# Designing a minibinder for hydroxyquinol 1,2-dioxygenase

How does a small protein hold on to a surface made mostly of β-strands? Backbone groups along the strands need precisely placed hydrogen-bond partners, while the neighboring side chains mix greasy patches with polar amides and charges. That is the problem our site poses on hydroxyquinol 1,2-dioxygenase from Burkholderia contaminans. Every structure and verdict here comes from computational prediction, with no affinity measured.

The target: MIGLAISSVSVVPMPEVNSSPRKLTAPRGLFETVSYEKVVAGKNLEYVIEVLRTDGQSPWFACSHDEFVIQMDGEVRIEFIRLDTPPQAGRGTVSAGTQPAGRKMGYVVLRQGHQALLPAGCAYRFTASRPGVALVQTVLGELSVEKWADICLH

Our starting binder, 70 residues long: MKKTKKKIRYLKVKDIKGKTPKEIRELFLSPFYDEDEESDDDDQLATILDVTPEDLLFVFNLNFDSLKES

Structure prediction before any mutation:
């Protein structure tokens, strides 16, 4: 199986059920993004693929619905906490704070090409000892950043 | 007694082809909510899908179908 390297692969366009997503090319400035900033790389209505530079430890994230993560380059460890008070409203990823209250549920280690579920109601935190890239499929939310499409906002 | 590893399931795309989005979602969810298993914070926990470049668009579409139902 051929692994993917971020520097040699454009972001794969999101196919839509009824229409083609806007073609998205990962810019050379991906390394200029802040680690774990959730940059929209593909969008179809409210459904997004976000690219995250995985380097060091992320904030705790959570979501009221399931999300999916694929590690595209490098290795990442993802820890989970089942929240005592899971997010109830809104769509898309939210911050879960610096000390999420809940029950620790273990972790997963993802290598290139590996997908895992980010379950609704669980906080999750990435840790990577070397720079890498993950894609998160989710719904557009308050933490989503539309850098490359920001000239079309406002 | 502390366990250093919990059951991890590795799947390939061929293992999920032909399944409904609901069935696939249950495969990914079962490690988190299995009533007969308790997780430990030291255990690796998940169903992991190995996605090749050739299957990436198929997997993205499947995941978005799942998001639309949530």
């Amino acid at each position: 199986m051929i692994g993917l390297a971020i520097s040699s692969v454009s972001v794969v366009p999101m196919p839509e059920v009824n229409s083609s997503p806007r073609k998205l090319t990962a810019p050379r400035g991906l390394f200029e993004t802040v680690s774990y900033e959730k940059v929209v790389a593909g969008k179809n209505l409210e459904y997004v693929i976000e690219v995250l530079r995985t380097d060091g430890q992320s904030p705790w994230f959570a979501c009221s619905h399931d999300e999916f993560v694929i590690q595209m380059d490098g290795e990442v460890r993802i820890e989970f906490i089942r929240l005592d008070t899971p997010p109830q409203a809104g769509r898309g990823t939210v911050s879960a704070g610096t000390q999420p209250a809940g029950r620790k549920m273990g972790y997963v280690v993802l290598r290139q090409g590996h997908q895992a579920l980010l379950p609704a109601g669980c906080a999750y935190r990435f840790t990577a000892s070397r720079p890498g890239v993950a894609l998160v499929q989710t719904v557009l939310g308050e933490l989503s950043v539309e850098k490359w499409a920001d000239i079309c906002l406002h | 007694m502390k366990k250093t590893k919990k059951k991890i399931r590795y799947l390939k795309v061929k293992d999920i082809k032909g399944k409904t989005p609901k069935e696939i979602r249950e495969l990914f969810l079962s490690p988190f909510y299995d009533e007969d298993e308790e997780s430990d914070d030291d255990d690796q926990l998940a169903t992991i899908l190995d996605v090749t470049p050739e299957d990436l668009l198929f997997v993205f579409n499947l995941n978005f179908d799942s998001l639309k139902e949530s």

In the starting model, the binder's first helix rests against target Leu117 and Phe80. A loop and the second strand make backbone hydrogen bonds to target Tyr107, Gln115 and Gly113, and the second helix covers target Tyr47, Ile49 and Phe68. Each round makes one change to the best design so far, which we call the reference.

## The second helix and the loop beside Tyr107

In round 1, V59I is predicted to be tolerated, with no real gain. Binder Val59, in the second helix, only grazes target Ile70, Gln115 and Gln137, and isoleucine does the same. Although binder Phe28 picks up target Ala116, the extra carbon seems to buy little, and we keep valine.

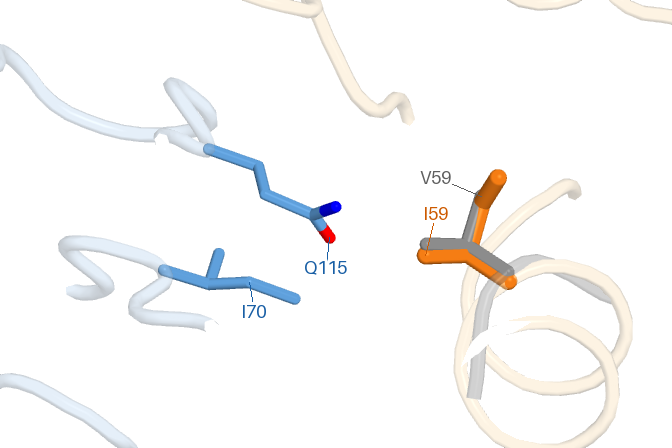
V59I beside target Ile70 and Gln115, with the old side chain in gray, the new one in orange and target residues in blue. Each close-up shows one of several predicted models, with close polar atoms joined by dashes; the text goes by what most predictions agree on, which may be fewer bonds.

Round 2 brings D43S, which is predicted to boost binding. Aspartate and serine at this binder loop position make the same backbone hydrogen bond with target Tyr107, so the contacts do not explain the gain. Perhaps dropping a charge eases repulsion within this very acidic loop. Ser43 enters the reference.

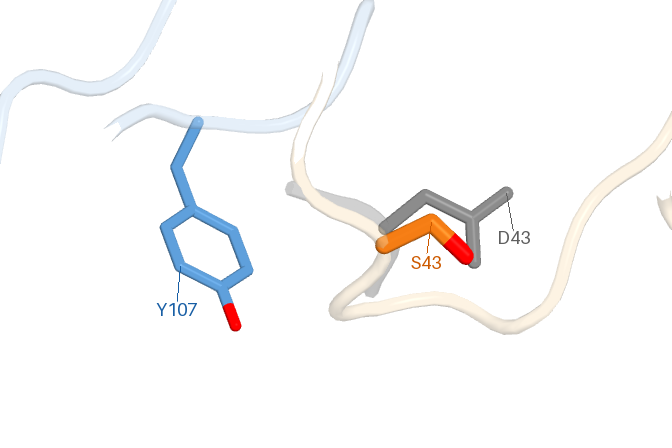
D43S next to target Tyr107.

## Along the strands

A46V, in round 3, is computed to be unfavorable. Binder Ala46, in the second strand, sits against target Val108, yet the larger valine scarcely reaches it. Binder Gln44 also loses its hydrogen bond to the backbone of target Val109. A branched side chain may disturb the close approach that a methyl group allows, so alanine stays.

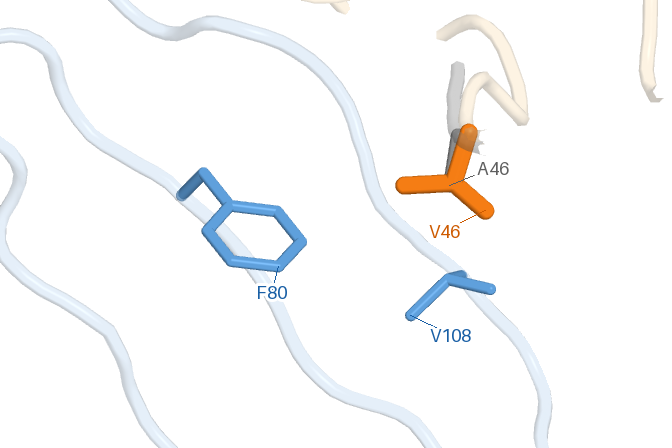
A46V with target Phe80 and Val108.

Round 4 tries V51P, and it is predicted to be severely damaging. Binder Val51, just past the second strand, shares a backbone hydrogen bond with target Gly113. With proline, the model finds no reliable placement for the binder. Proline lacks an amide hydrogen and restricts the backbone, either of which could spoil this pairing.

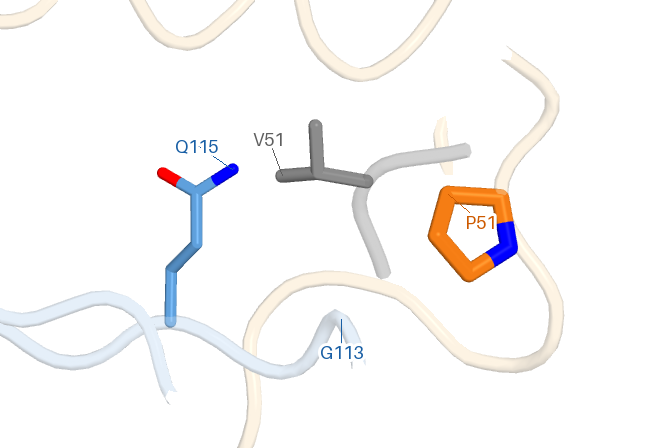
V51P near target Gly113 and Gln115.

With I48T in round 5, we get a much poorer predicted binder. Binder Ile48 reaches from the second strand to target Val108, Leu110 and His114, whereas threonine retains only Leu110. Both residues are β-branched and suit a strand, so the likely cost lies in offering a shorter, polar side chain to a largely hydrophobic patch. Ile48 remains.

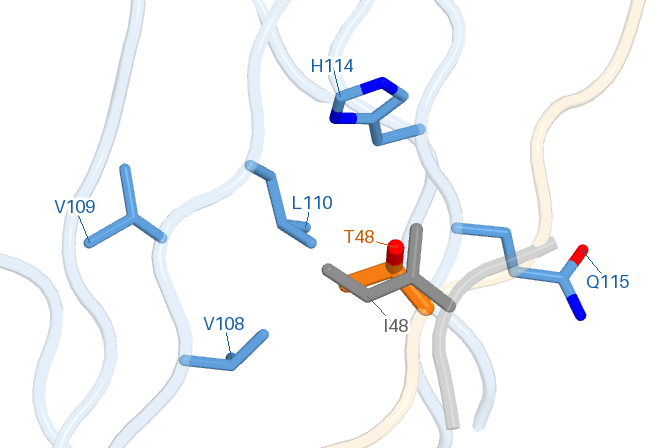
I48T among target Val108, Val109, Leu110, His114 and Gln115.

Round 6, I8V, is computed to be neutral. Position 8 lies in the binder's first strand, and neither residue makes a lasting contact with the target. That probably explains why trimming it matters so little. The reference is unchanged.

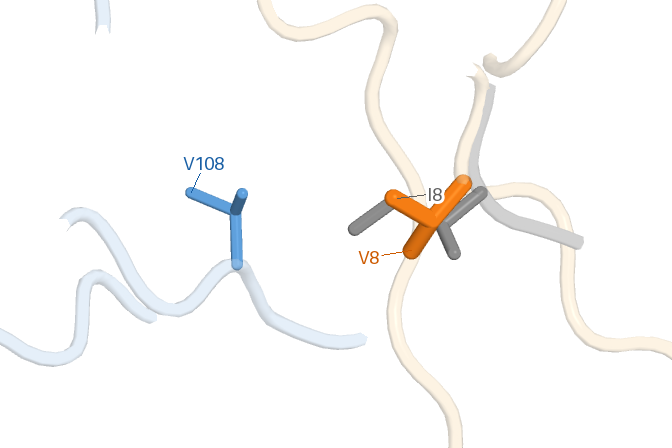
I8V with target Val108.

In round 7, L49F is predicted to diminish binding sharply. Like leucine, phenylalanine in the binder's second strand lies against target Gln115 and keeps the backbone hydrogen bond to it. Binder Gln44 loses its packing on target Val109, but the contacts hardly account for so large a drop. The rigid ring may fit poorly here, and we retain leucine.

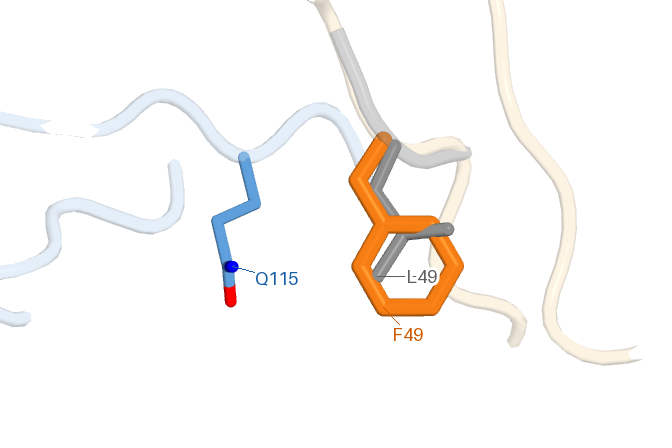
L49F beside target Gln115.

## The helices around Phe68

S66I, our change in round 8, is predicted to be advantageous. Binder Ser66, in the second helix, already touches target Phe68, and isoleucine offers that ring a broader nonpolar surface. Binder Phe28 also gains contact with target Phe68 and Gln115. This suggests a more complete hydrophobic cluster between the binder's helices and the target, and Ile66 joins Ser43 in the reference.

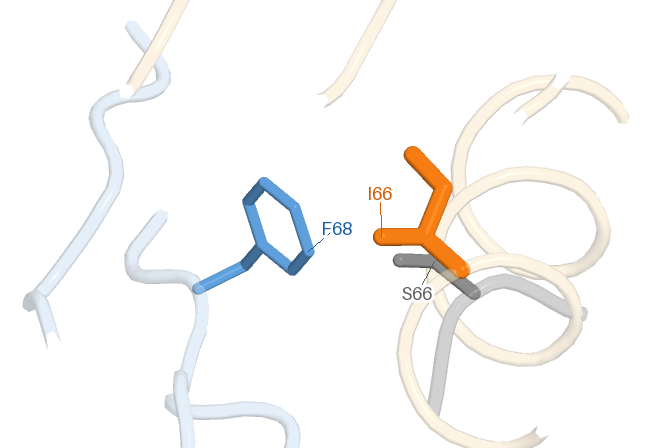
S66I against target Phe68.

Round 9 makes F28V, which is computed to be highly unfavorable. From the first helix, binder Phe28 spans target Phe68, Gln115, Ala116 and Leu117, while valine reaches only Leu117. Farther away, binder Asp41 loses its salt bridge to target Lys104. The ring's reach appears to hold this region together, so it stays.

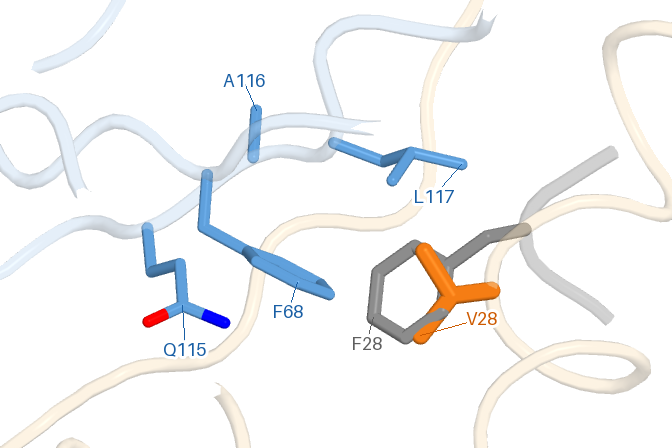
F28V with target Phe68, Gln115, Ala116 and Leu117.

V59Q in round 10 gives a poorer predicted binder. Glutamine settles against target Gln115, which binder Val59 only brushed, but binder Leu67 loses target Thr138. Since isoleucine was tolerated here, the trouble may be a polar amide, or a longer reach, in a spot suited to compact nonpolar residues. We stay with valine.

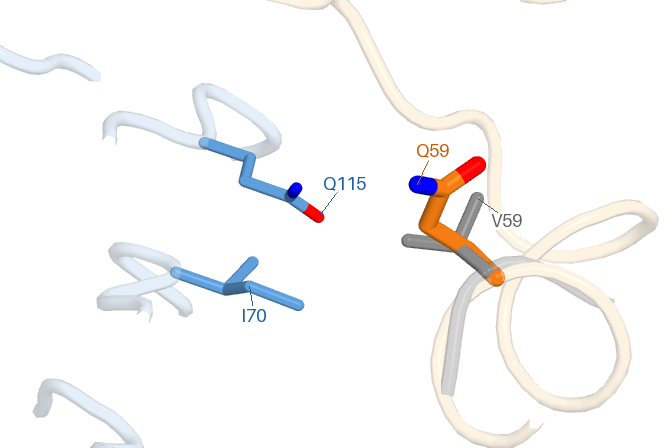
V59Q near target Ile70 and Gln115.

## Contacts with Lys104 and Tyr47

In round 11, D41Y is predicted to be tolerated, without improving matters. Binder Asp41, in the acidic loop, packs against target Lys104 and forms a salt bridge with it. Tyrosine gives up that bridge and only skims Lys104 and Gly106. The charge pair seems dispensable, perhaps because water competes for it, though Asp41 remains in the reference.

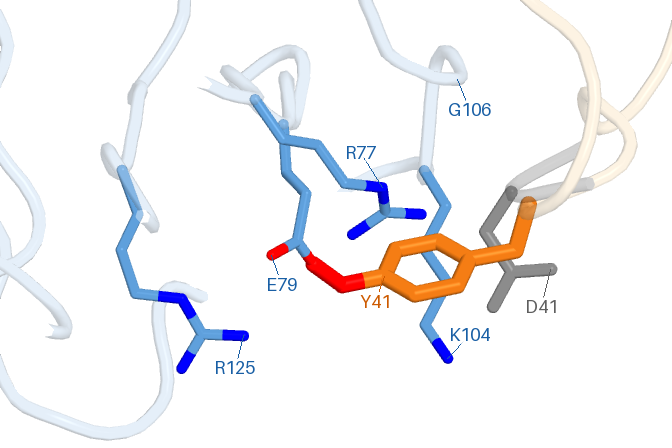
D41Y with target Lys104, Gly106 and nearby Arg77, Glu79 and Arg125.

Round 12's K68M is likewise computed to be neutral. Lysine and methionine both lean from the binder's second helix onto target Tyr47. Each offers a flexible nonpolar stretch, which suggests that the ring cares little about the charge at the tip. Lys68 is kept.

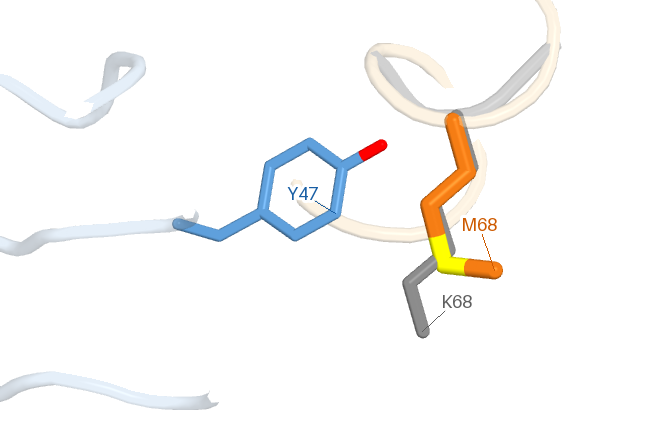
K68M against target Tyr47.

## The face beneath the second helix

L56K, in round 13, is predicted to be very damaging. Binder Leu56 makes only glancing contact with target Ile70 and Met72. Lysine does pack against Met72, but the whole binder shifts, and binder Phe60 loses its backbone hydrogen bond to target Gln137. A charge is probably unwelcome in these nonpolar surroundings, or leucine may support the binder's own fold. We keep it.

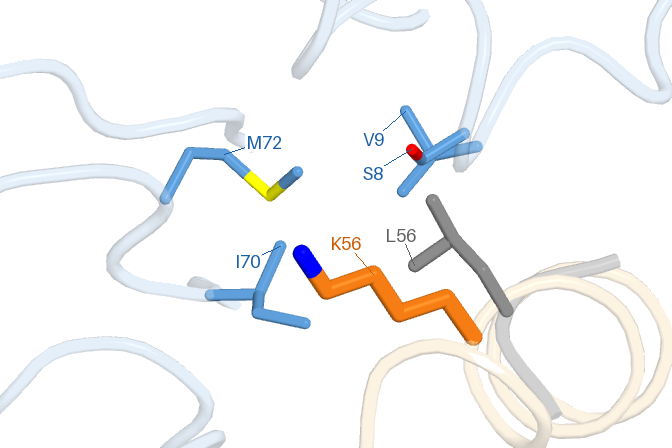
L56K near target Ile70, Met72, Ser8 and Val9.

For round 14, N63L is predicted to diminish binding. Binder Asn63 packs against target Phe68 and Gln137 while hydrogen bonding to target Gln115 and Gln137. Leucine, similar in size, touches the same residues but cannot supply those bonds. Covering the glutamine amides without partnering them is the likely penalty, and asparagine stays.

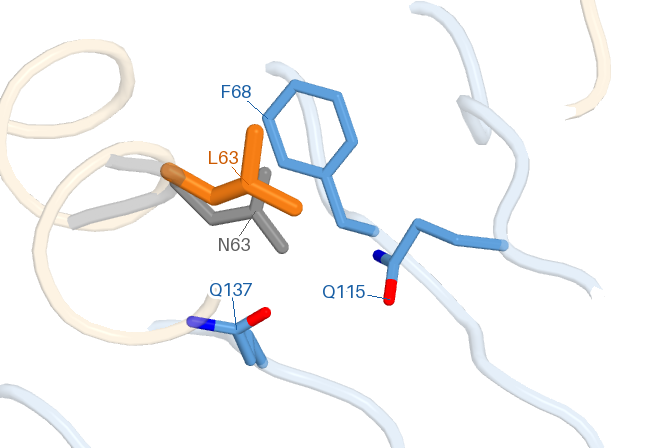
N63L with target Phe68, Gln115 and Gln137.

Round 15 introduces F60L, a better predicted binder. Binder Phe60 contacts target Ile49, Ile70, Leu135 and Gln137. Leucine keeps Ile49, Gln137 and the backbone hydrogen bond to Gln137, while letting go of Ile70 and Leu135. Those losses cannot explain an improvement, but a smaller side chain may seat the helix more comfortably. Leu60 goes into the reference.

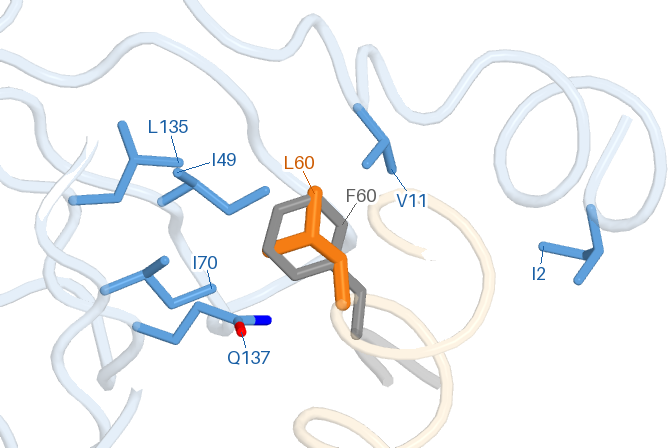
F60L with target Ile49, Ile70, Leu135 and Gln137.

## The backbone pairing at Gly113

In round 16, V51T is computed to be unfavorable. Threonine preserves binder Val51's backbone hydrogen bond with target Gly113 and even packs against that residue, so the contacts leave the decline unexplained. Together with the proline result, this suggests that both a suitable backbone and a nonpolar side chain matter here. Valine is retained.

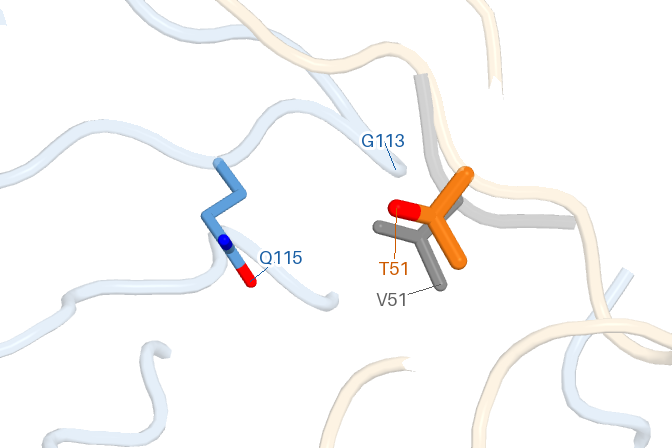
V51T beside target Gly113 and Gln115.

## The interface as a whole

The best design carries D43S, F60L and S66I. It is a far better predicted binder than the starting design, and its interface is modelled with confidence.

Its sequence: MKKTKKKIRYLKVKDIKGKTPKEIRELFLSPFYDEDEESDDDSQLATILDVTPEDLLFVLNLNFDILKES

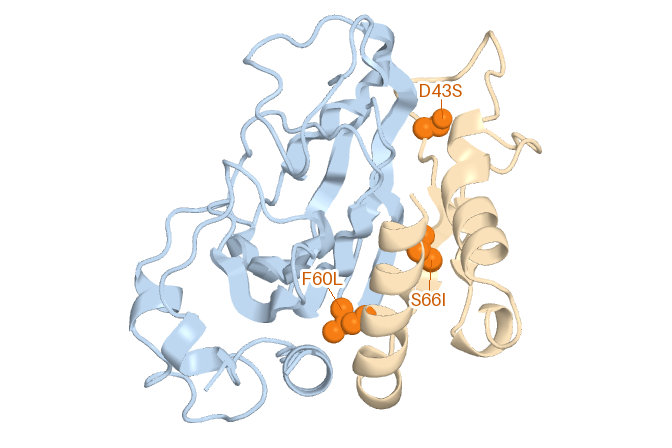
The final complex, with the target in pale blue, the binder in pale orange and the side chains that differ from the start as orange spheres.

So what does this target want? The predictions favor a binder that pairs its backbone with target Tyr107, Gln115 and Gly113, through binder positions 43, 45, 49 and 51. Along that stretch they prefer serine to aspartate at 43, a small alanine at 46, isoleucine at 48 for the patch around target Leu110, leucine at 49 and valine at 51.

On the helices, they favor an aromatic ring at binder position 28 and isoleucine at 66, both against target Phe68, with leucine at 56 and 60. Amid that nonpolar packing, binder Asn63 supplies a polar partner for target Gln115 and Gln137. Binder positions 8, 41 and 68 appear more forgiving.

The predictions discourage proline at binder position 51, polar or charged replacements at 48, 51, 56 and 59, extra bulk at 46 and 49, a smaller residue at 28, and the loss of the amide at 63. At this site, they favor matching each side chain's size and polarity to its surroundings over simply adding contacts.